# Nanobody variants against a Pseudomonas phage tail assembly chaperone-like domain-containing protein

Target sequence: MSTADDDANAERRWRDGELESVKWLRERHRDEVELGSSTSLSTDEYGELLAYMQLLRDWPQSSKFPVQKYRPKKPSWIAVQTQ

Starting nanobody (both chains numbered sequentially): EVQLVESGGGLVQPGGSLRLSCAASGFYFLLYSMSWVRQAPGKGLEWVATINYLGDDTDYVDSVKGRFTISRDNAKKSLYLQMNSLRAEDTAVYYCAASRGYFTRDVDEFDYRGQGTLVTVSS

Predicted complex (target, then binder):
């Protein structure tokens, strides 16, 4: 049986996995900007990515943590990119 | 300090239109899903509409679908409610509300709520 500490730890692991799964999008965007090339993400998409990553970083500090239904909502376009 | 300031309420005839605005400050607007809730005279709070922090997902209570449109302007840190084809039962104090990163229809789950703006729909 999970304890409250086990649930929180599992939810932190989920959050860390989500961050890891999307950070390449931020790194690619930074590289493209530094190279002066056109970017794969639009300005709006990049802003949404940064917002999602910030919400993930702060998720354990939320008053709703670790209740899964209150997880930050992932931008729908990210699923297309990671496929 | 967090502030949500609603405006645009007033007296309007049935069938008329109003546009409500909510100016947000004191928090990172881009991280919040935003909602409108309302309270009719003598009634409890009713959820009206929500737009997620991304702006790409909206939902409405059935009684306002097709008549009300929620929108947001992240550059202006503002939330809007366009209300068309207004009816007497739409008379209420309308509140702007915010929830960090999650979408909710439950009036008890908001992180912040404003002071409200009165909409009166009367002949």
């Amino acid at each position: 049986m999970s304890t409250a500490d086990d649930d929180a730890n599992a939810e932190r692991r989920w959050r860390d996995g989500e961050l890891e799964s999307v950070k390449w999008l931020r790194e690619r965007h930074r590289d493209e900007v530094e190279l002066g090339s056109s970017t794969s993400l639009s300005t709006d998409e990049y802003g949404e990515l940064l917002a999602y990553m910030q919400l993930l970083r702060d998720w354990p500090q939320s008053s709703k943590f670790p209740v899964q239904k209150y997880r930050p909502k992932k931008p729908s376009w990210i699923a297309v990119q990671t496929q | 300090e967090v502030q949500l300031v609603e405006s645009g309420g007033g007296l309007v005839q049935p069938g008329g239109s109003l546009r409500l605005s909510c100016a947000a400050s004191g928090f990172y607007f881009l991280l919040y899903s935003m909602s409108w809730v309302r309270q009719a005279p003598g009634k409890g709070l009713e959820w009206v509409a929500t737009i997620n922090y991304l702006g790409d997902d909206t939902d409405y209570v059935d009684s306002v679908k097709g008549r009300f449109t929620i929108s947001r302007d992240n550059a202006k840190k503002s939330l809007y409610l366009q209300m068309n084809s207004l009816r007497a039962e739409d008379t209420a104090v309308y509140y702007c509300a915010a929830s960090r990163g999650y979408f909710t229809r439950d009036v008890d789950e908001f992180d912040y709520r404003g002071q409200g703006t009165l909409v009166t729909v009367s002949s």

All structures and effects on binding were computed by a predictive model, not measured.

## CDR3 and CDR1

Round 1 put lysine in place of the binder's Arg100, a CDR3 residue that lay against target Leu55 and formed a salt bridge with target Asp58. Computed binding went up, and this variant replaced the start as the reference, the design on which changes were made and judged. Lys100 kept both interactions and also packed against Asp58, so its smaller charged group may have fitted this helix better.

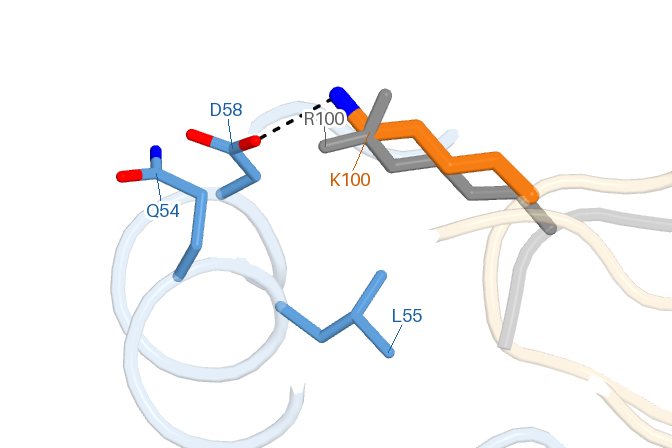
Lysine (orange) in place of Arg100 (gray), with target Gln54, Leu55 and Asp58 in blue. In every panel, a dashed line is a polar contact in that particular model; the text goes by what most predictions agree on, which may be fewer bonds.

Round 2 tried threonine in place of Tyr28 in CDR1, which had no lasting contact with the target. The change was predicted to be harmless but no help, and Tyr28 stayed. Threonine made no lasting contact either, which probably explains the tolerance.

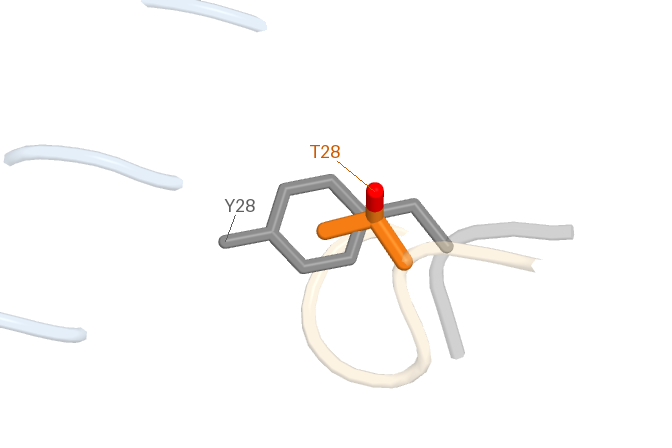
Threonine in place of Tyr28, with no target residue near enough to show.

## CDR2 and CDR3 around target Leu55 and Lys73

Round 3 placed glutamate in place of Leu54, a CDR2 residue resting on target Glu48, Lys73 and Pro75. Computed binding fell sharply, and the model could not place the binder with confidence. A likely cause was the exchange of a nonpolar contact for a negative charge beside Glu48.

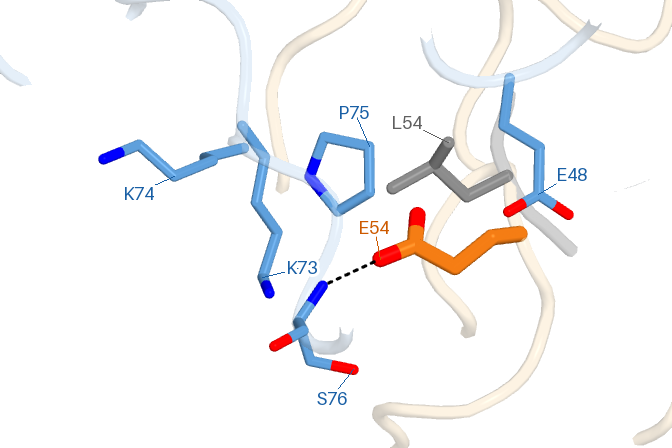
Glutamate in place of Leu54, near target Glu48, Lys73 and Pro75.

Round 4 used leucine in place of Tyr53, which lay across target Ala51, Leu55 and Lys73 and hydrogen-bonded to the Lys73 backbone. The variant underperformed badly in silico and gave no reliable binding pose. Leucine is hydrophobic but lacks both the broad ring and the hydroxyl, and either loss could have mattered.

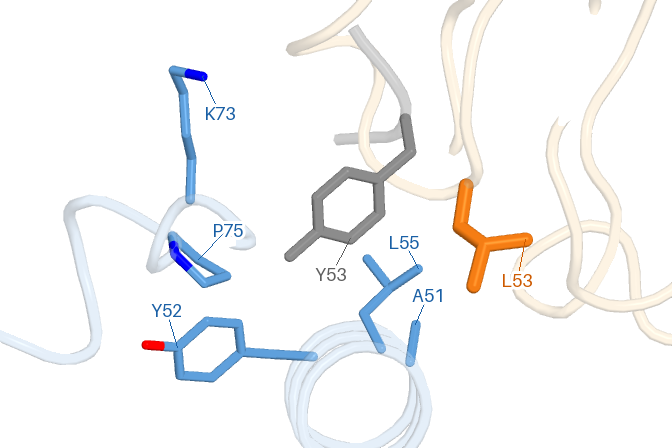
Leucine in place of Tyr53, near target Ala51, Leu55 and Lys73.

Round 5 tested asparagine in place of Lys100, which contacted target Leu55 and paired with target Asp58. Computed binding was about level, so lysine stayed. Asn100 only grazed Leu55, and binder Glu109 lost its hold on target Tyr70, while binder Leu30 gained contact with target Gly47 and Ala51. Either the salt bridge contributed little or the new packing made up for it.

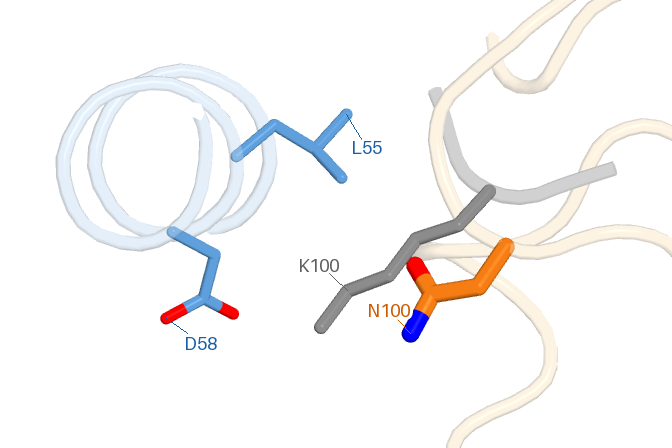
Asparagine in place of Lys100, beside target Leu55 and Asp58.

Round 6 introduced tryptophan in place of Asp56, a CDR2 salt-bridge partner of target Lys73. This was predicted to be very harmful. Trp56 leaned on Lys73 but could not pair with its charge. Binder Tyr53 and Leu54 lost their packing against that lysine, and binder Lys100 left target Leu55, although binder Leu30 reached target Ala51. The bulky ring probably disturbed its neighbours as well as removing a charge pair.

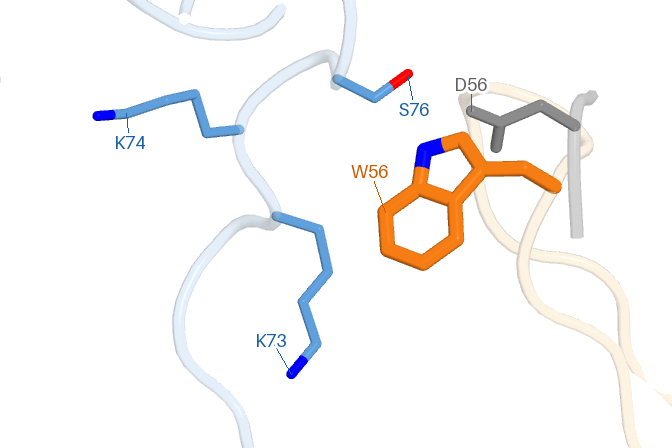
Tryptophan in place of Asp56, near target Lys73, Lys74 and Ser76.

Round 7 had arginine in place of Leu54, the residue bridging target Glu48, Lys73 and Pro75. Computed binding dropped steeply, with no dependable pose. Arginine might in principle have paired with Glu48, but together with the glutamate result this suggested that the site disfavored charge of either sign.

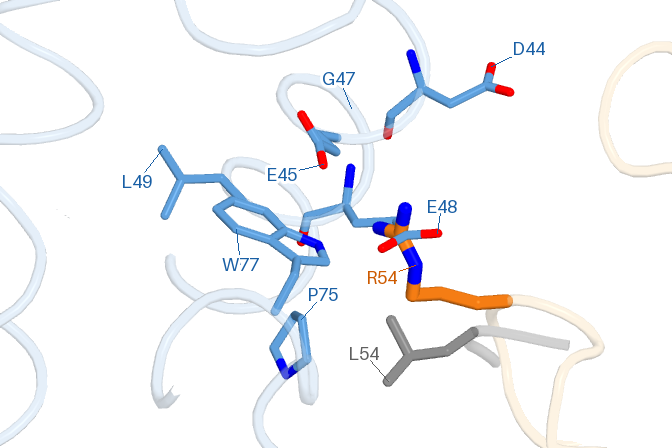
Arginine in place of Leu54, overlaid on the reference pose near target Glu48, Pro75 and Trp77.

Round 8 combined arginine in place of Tyr53 with arginine in place of Leu54. The original pair covered target Glu48, Ala51, Leu55, Lys73 and Pro75. The variant underperformed by a wide margin in silico, and its position on the target was uncertain. Arg54 alone had done similar damage, so the effect of Arg53 could not be separated.

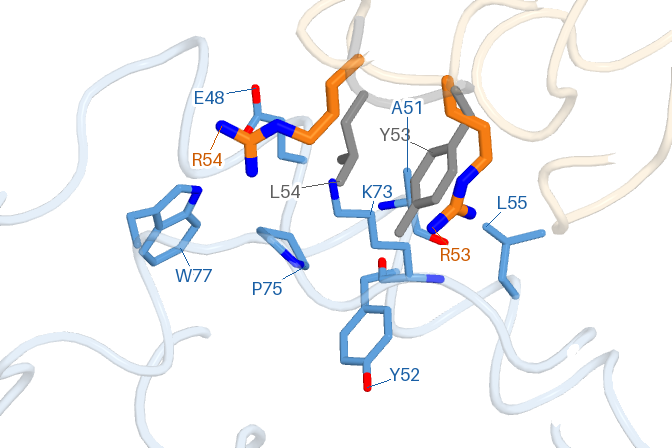
Arginines in place of Tyr53 and Leu54, overlaid on the reference pose near target Glu48, Leu55, Lys73 and Pro75.

Round 9 put tyrosine in place of Lys100, which packed against target Leu55 and Asp58 and salt-bridged the latter. The variant outperformed the reference in silico and took over that role. Tyr100 touched both residues and hydrogen-bonded to Asp58, its ring plausibly giving Leu55 a broader nonpolar partner. Other contacts shifted too: binder Leu30 met target Gly47 and Ala51, binder Asp57 lost its salt bridge to target Lys73, and binder Glu109 left target Tyr70.

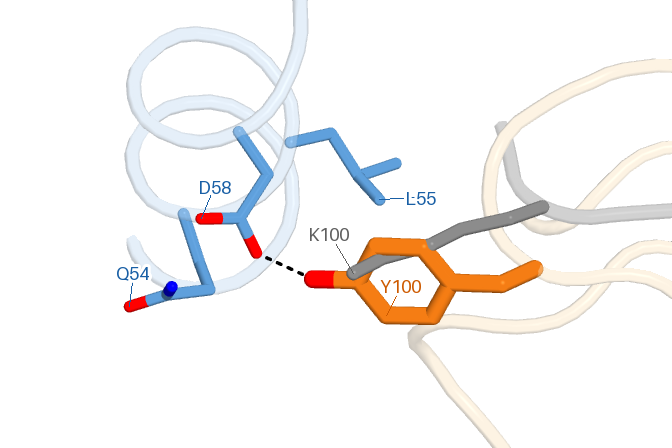
Tyrosine in place of Lys100, beside target Gln54, Leu55 and Asp58.

Round 10 paired threonine in place of Ser99, which had no stable target contact, with lysine in place of Tyr100, the partner of target Leu55 and Asp58. Computed binding hardly moved, and neither change was kept. Lys100 regained the Asp58 salt bridge, while Thr99 stayed off the target. Since lysine alone had ranked below tyrosine, threonine may have compensated, though the contacts did not show how.

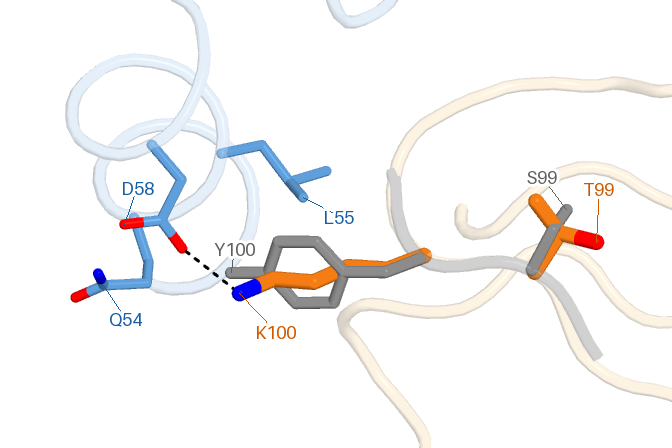
Threonine in place of Ser99 and lysine in place of Tyr100, near target Gln54, Leu55 and Asp58.

## The target loop from Ser62 to Pro75

Round 11 brought glutamate in place of Asn52, which brushed target Lys73, and tryptophan in place of Tyr102, which sat against target Lys64 and Tyr70. Together they were predicted to be harmful. Glu52 packed against Lys73, whose salt bridge moved from binder Asp56 to Asp57. Trp102 kept Lys64 but traded Tyr70 for target Ser62. Either rearrangement could have been responsible.

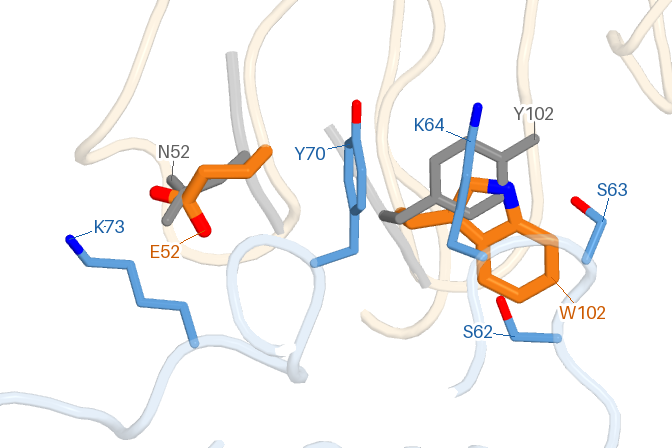
Glutamate in place of Asn52 and tryptophan in place of Tyr102, near target Ser62, Lys64, Tyr70 and Lys73.

Round 12 tried isoleucine in place of Glu109, a CDR3 residue that by then formed a salt bridge with target Lys64. Computed binding went down. Ile109 scarcely reached the lysine, and the missing charge pair was the simplest explanation.

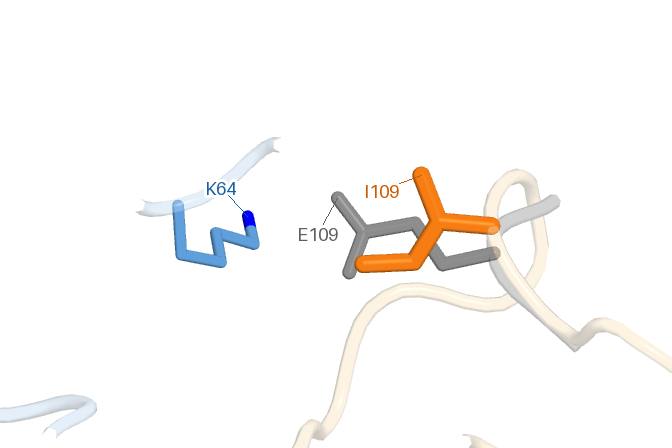
Isoleucine in place of Glu109, beside target Lys64.

Round 13 tested tyrosine in place of Asp57, which made only glancing contact with target Lys73. The variant underperformed in silico. Tyr57 found no consistent partner on the target. The aspartate may have helped through longer-range attraction to Lys73, even without a direct salt bridge.

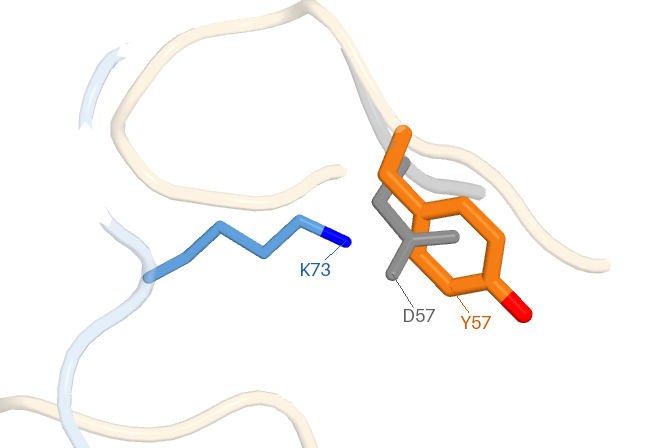
Tyrosine in place of Asp57, near target Lys73.

Round 14 used lysine in place of Leu54, at its contact with target Glu48, Lys73 and Pro75. The change was predicted to be strongly harmful, and no trustworthy pose emerged. As with glutamate and arginine, a charged end group seemed a poor substitute for leucine's nonpolar surface.

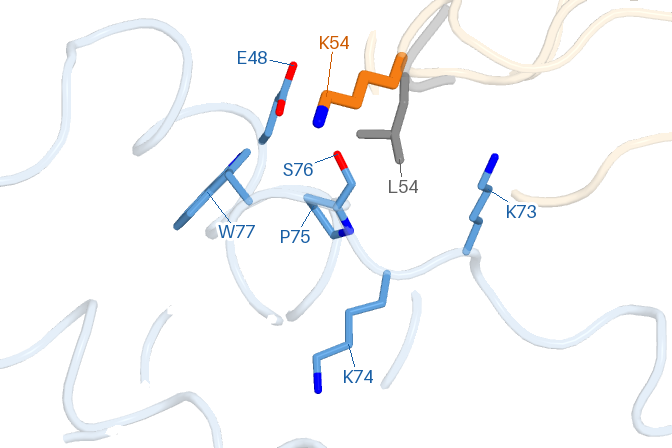
Lysine in place of Leu54, overlaid on the reference pose near target Glu48, Lys73 and Pro75.

Round 15 introduced tryptophan in place of Gly101, which lightly touched target Leu55 in the reference. Computed binding went far down, even though Trp101 packed against target Asp58, Gln61 and Ser62. Glycine allows close approach and unusual backbone angles, so fitting in a large ring may have strained CDR3.

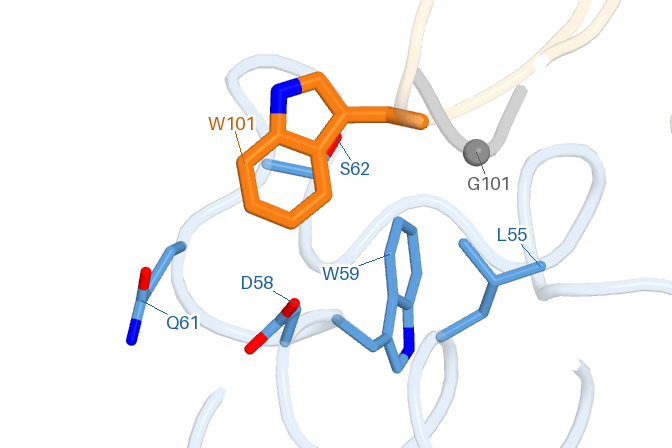
Tryptophan in place of Gly101, near target Leu55, Asp58, Gln61 and Ser62.

Round 16 had serine in place of Asn52, at the edge of contact with target Lys73. The prediction was that this did harm. The shorter Ser52 made no regular target contact. So faint a lost contact explained little, and asparagine may instead have helped shape CDR2.

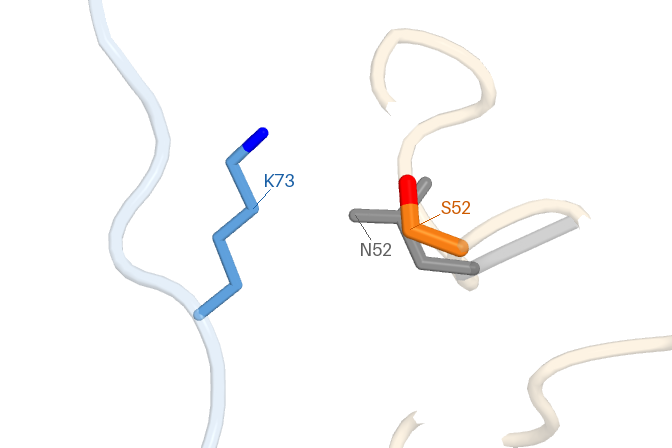
Serine in place of Asn52, near target Lys73.

## CDR3 at the interface edge

Round 17 combined threonine in place of Ser99, which did not engage the target, with proline in place of Phe103, which just reached target Tyr70. The pair was predicted to be helpful, and the variant became the reference. Neither new residue held a target contact, so direct interactions did not explain the gain. Proline and the branched threonine both restrict backbone motion and may have steadied CDR3, but neither was tested alone.

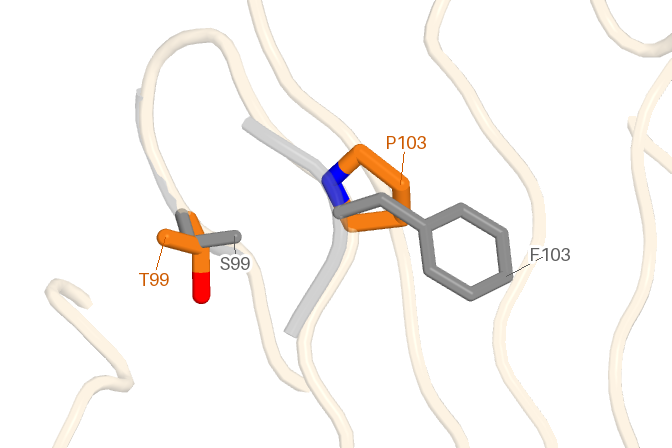
Threonine in place of Ser99 and proline in place of Phe103, with no target residue near enough to show.

## CDR2 between target Glu48 and Pro75

Round 18 put valine in place of Leu54, which still lay against target Glu48, Lys73 and Pro75. Computed binding declined. Val54 retained Glu48 and Pro75 but not Lys73, suggesting that reach mattered here as well as nonpolar character.

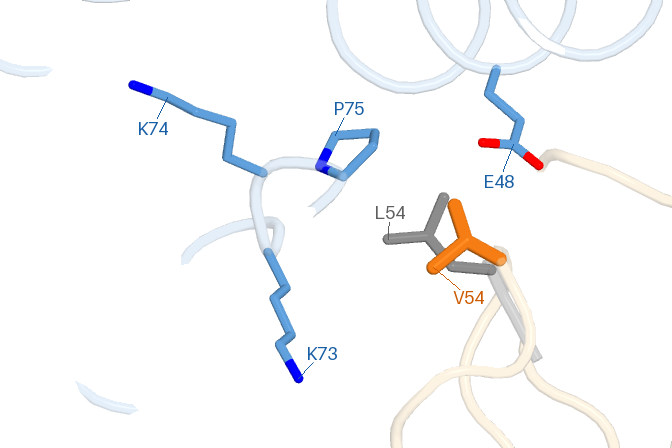
Valine in place of Leu54, near target Glu48, Lys73 and Pro75.

Round 19 tried glycine in place of Leu54, facing the same target residues. The variant underperformed in silico, and leucine stayed. Gly54 only skimmed target Glu48, while binder Asp56 gained a backbone hydrogen bond with target Lys73. Lost packing was the probable cost, though removing the side chain did less predicted harm than giving it a charge.

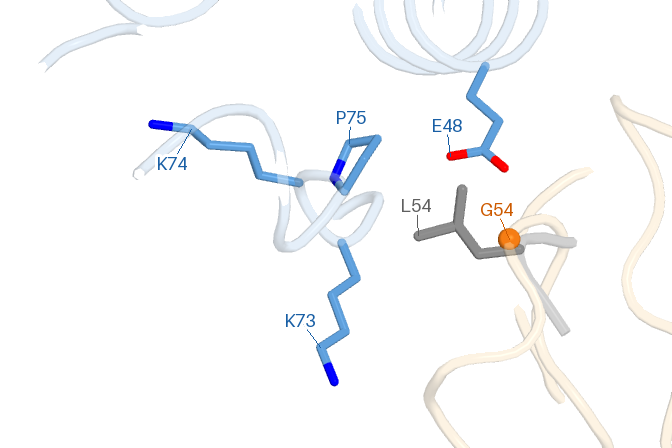
Glycine in place of Leu54, near target Glu48, Lys73 and Pro75.

## The whole interface

The best design came from round 17 and far outperformed the start in silico, with a confidently predicted interface. It carried threonine in place of Ser99, tyrosine in place of Arg100 and proline in place of Phe103.

Its sequence: EVQLVESGGGLVQPGGSLRLSCAASGFYFLLYSMSWVRQAPGKGLEWVATINYLGDDTDYVDSVKGRFTISRDNAKKSLYLQMNSLRAEDTAVYYCAATYGYPTRDVDEFDYRGQGTLVTVSS

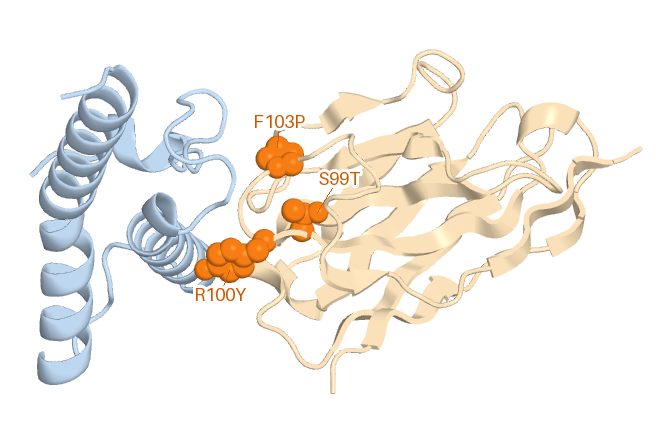
The final complex, with the target pale blue, the binder pale orange and binder Thr99, Tyr100 and Pro103 as orange spheres.

In CDR2, the predictions favored Tyr53, which spanned target Ala51, Tyr52, Leu55 and Lys73 and hydrogen-bonded to the Lys73 backbone, and a nonpolar side chain of leucine's length at position 54. CDR1 Leu30 and Leu31 covered the target helix between Gly47 and Leu55, though neither was varied. Target lysines were best met by acids, with binder Asp56 on Lys73 and binder Glu109 on Lys64. Binder Asn52 and Asp57 were worth keeping despite their slight contacts.

In CDR3, the predictions favored tyrosine at position 100, where no positive charge was needed opposite target Asp58, along with glycine at 101 and the Thr99 and Pro103 pair. Binder Tyr102 covered target Lys64 and Tyr70 but was never changed alone. The changes most clearly to avoid, by computed binding, were a charge at binder position 54, loss of the tyrosine at 53, and a bulky tryptophan at 56 or 101.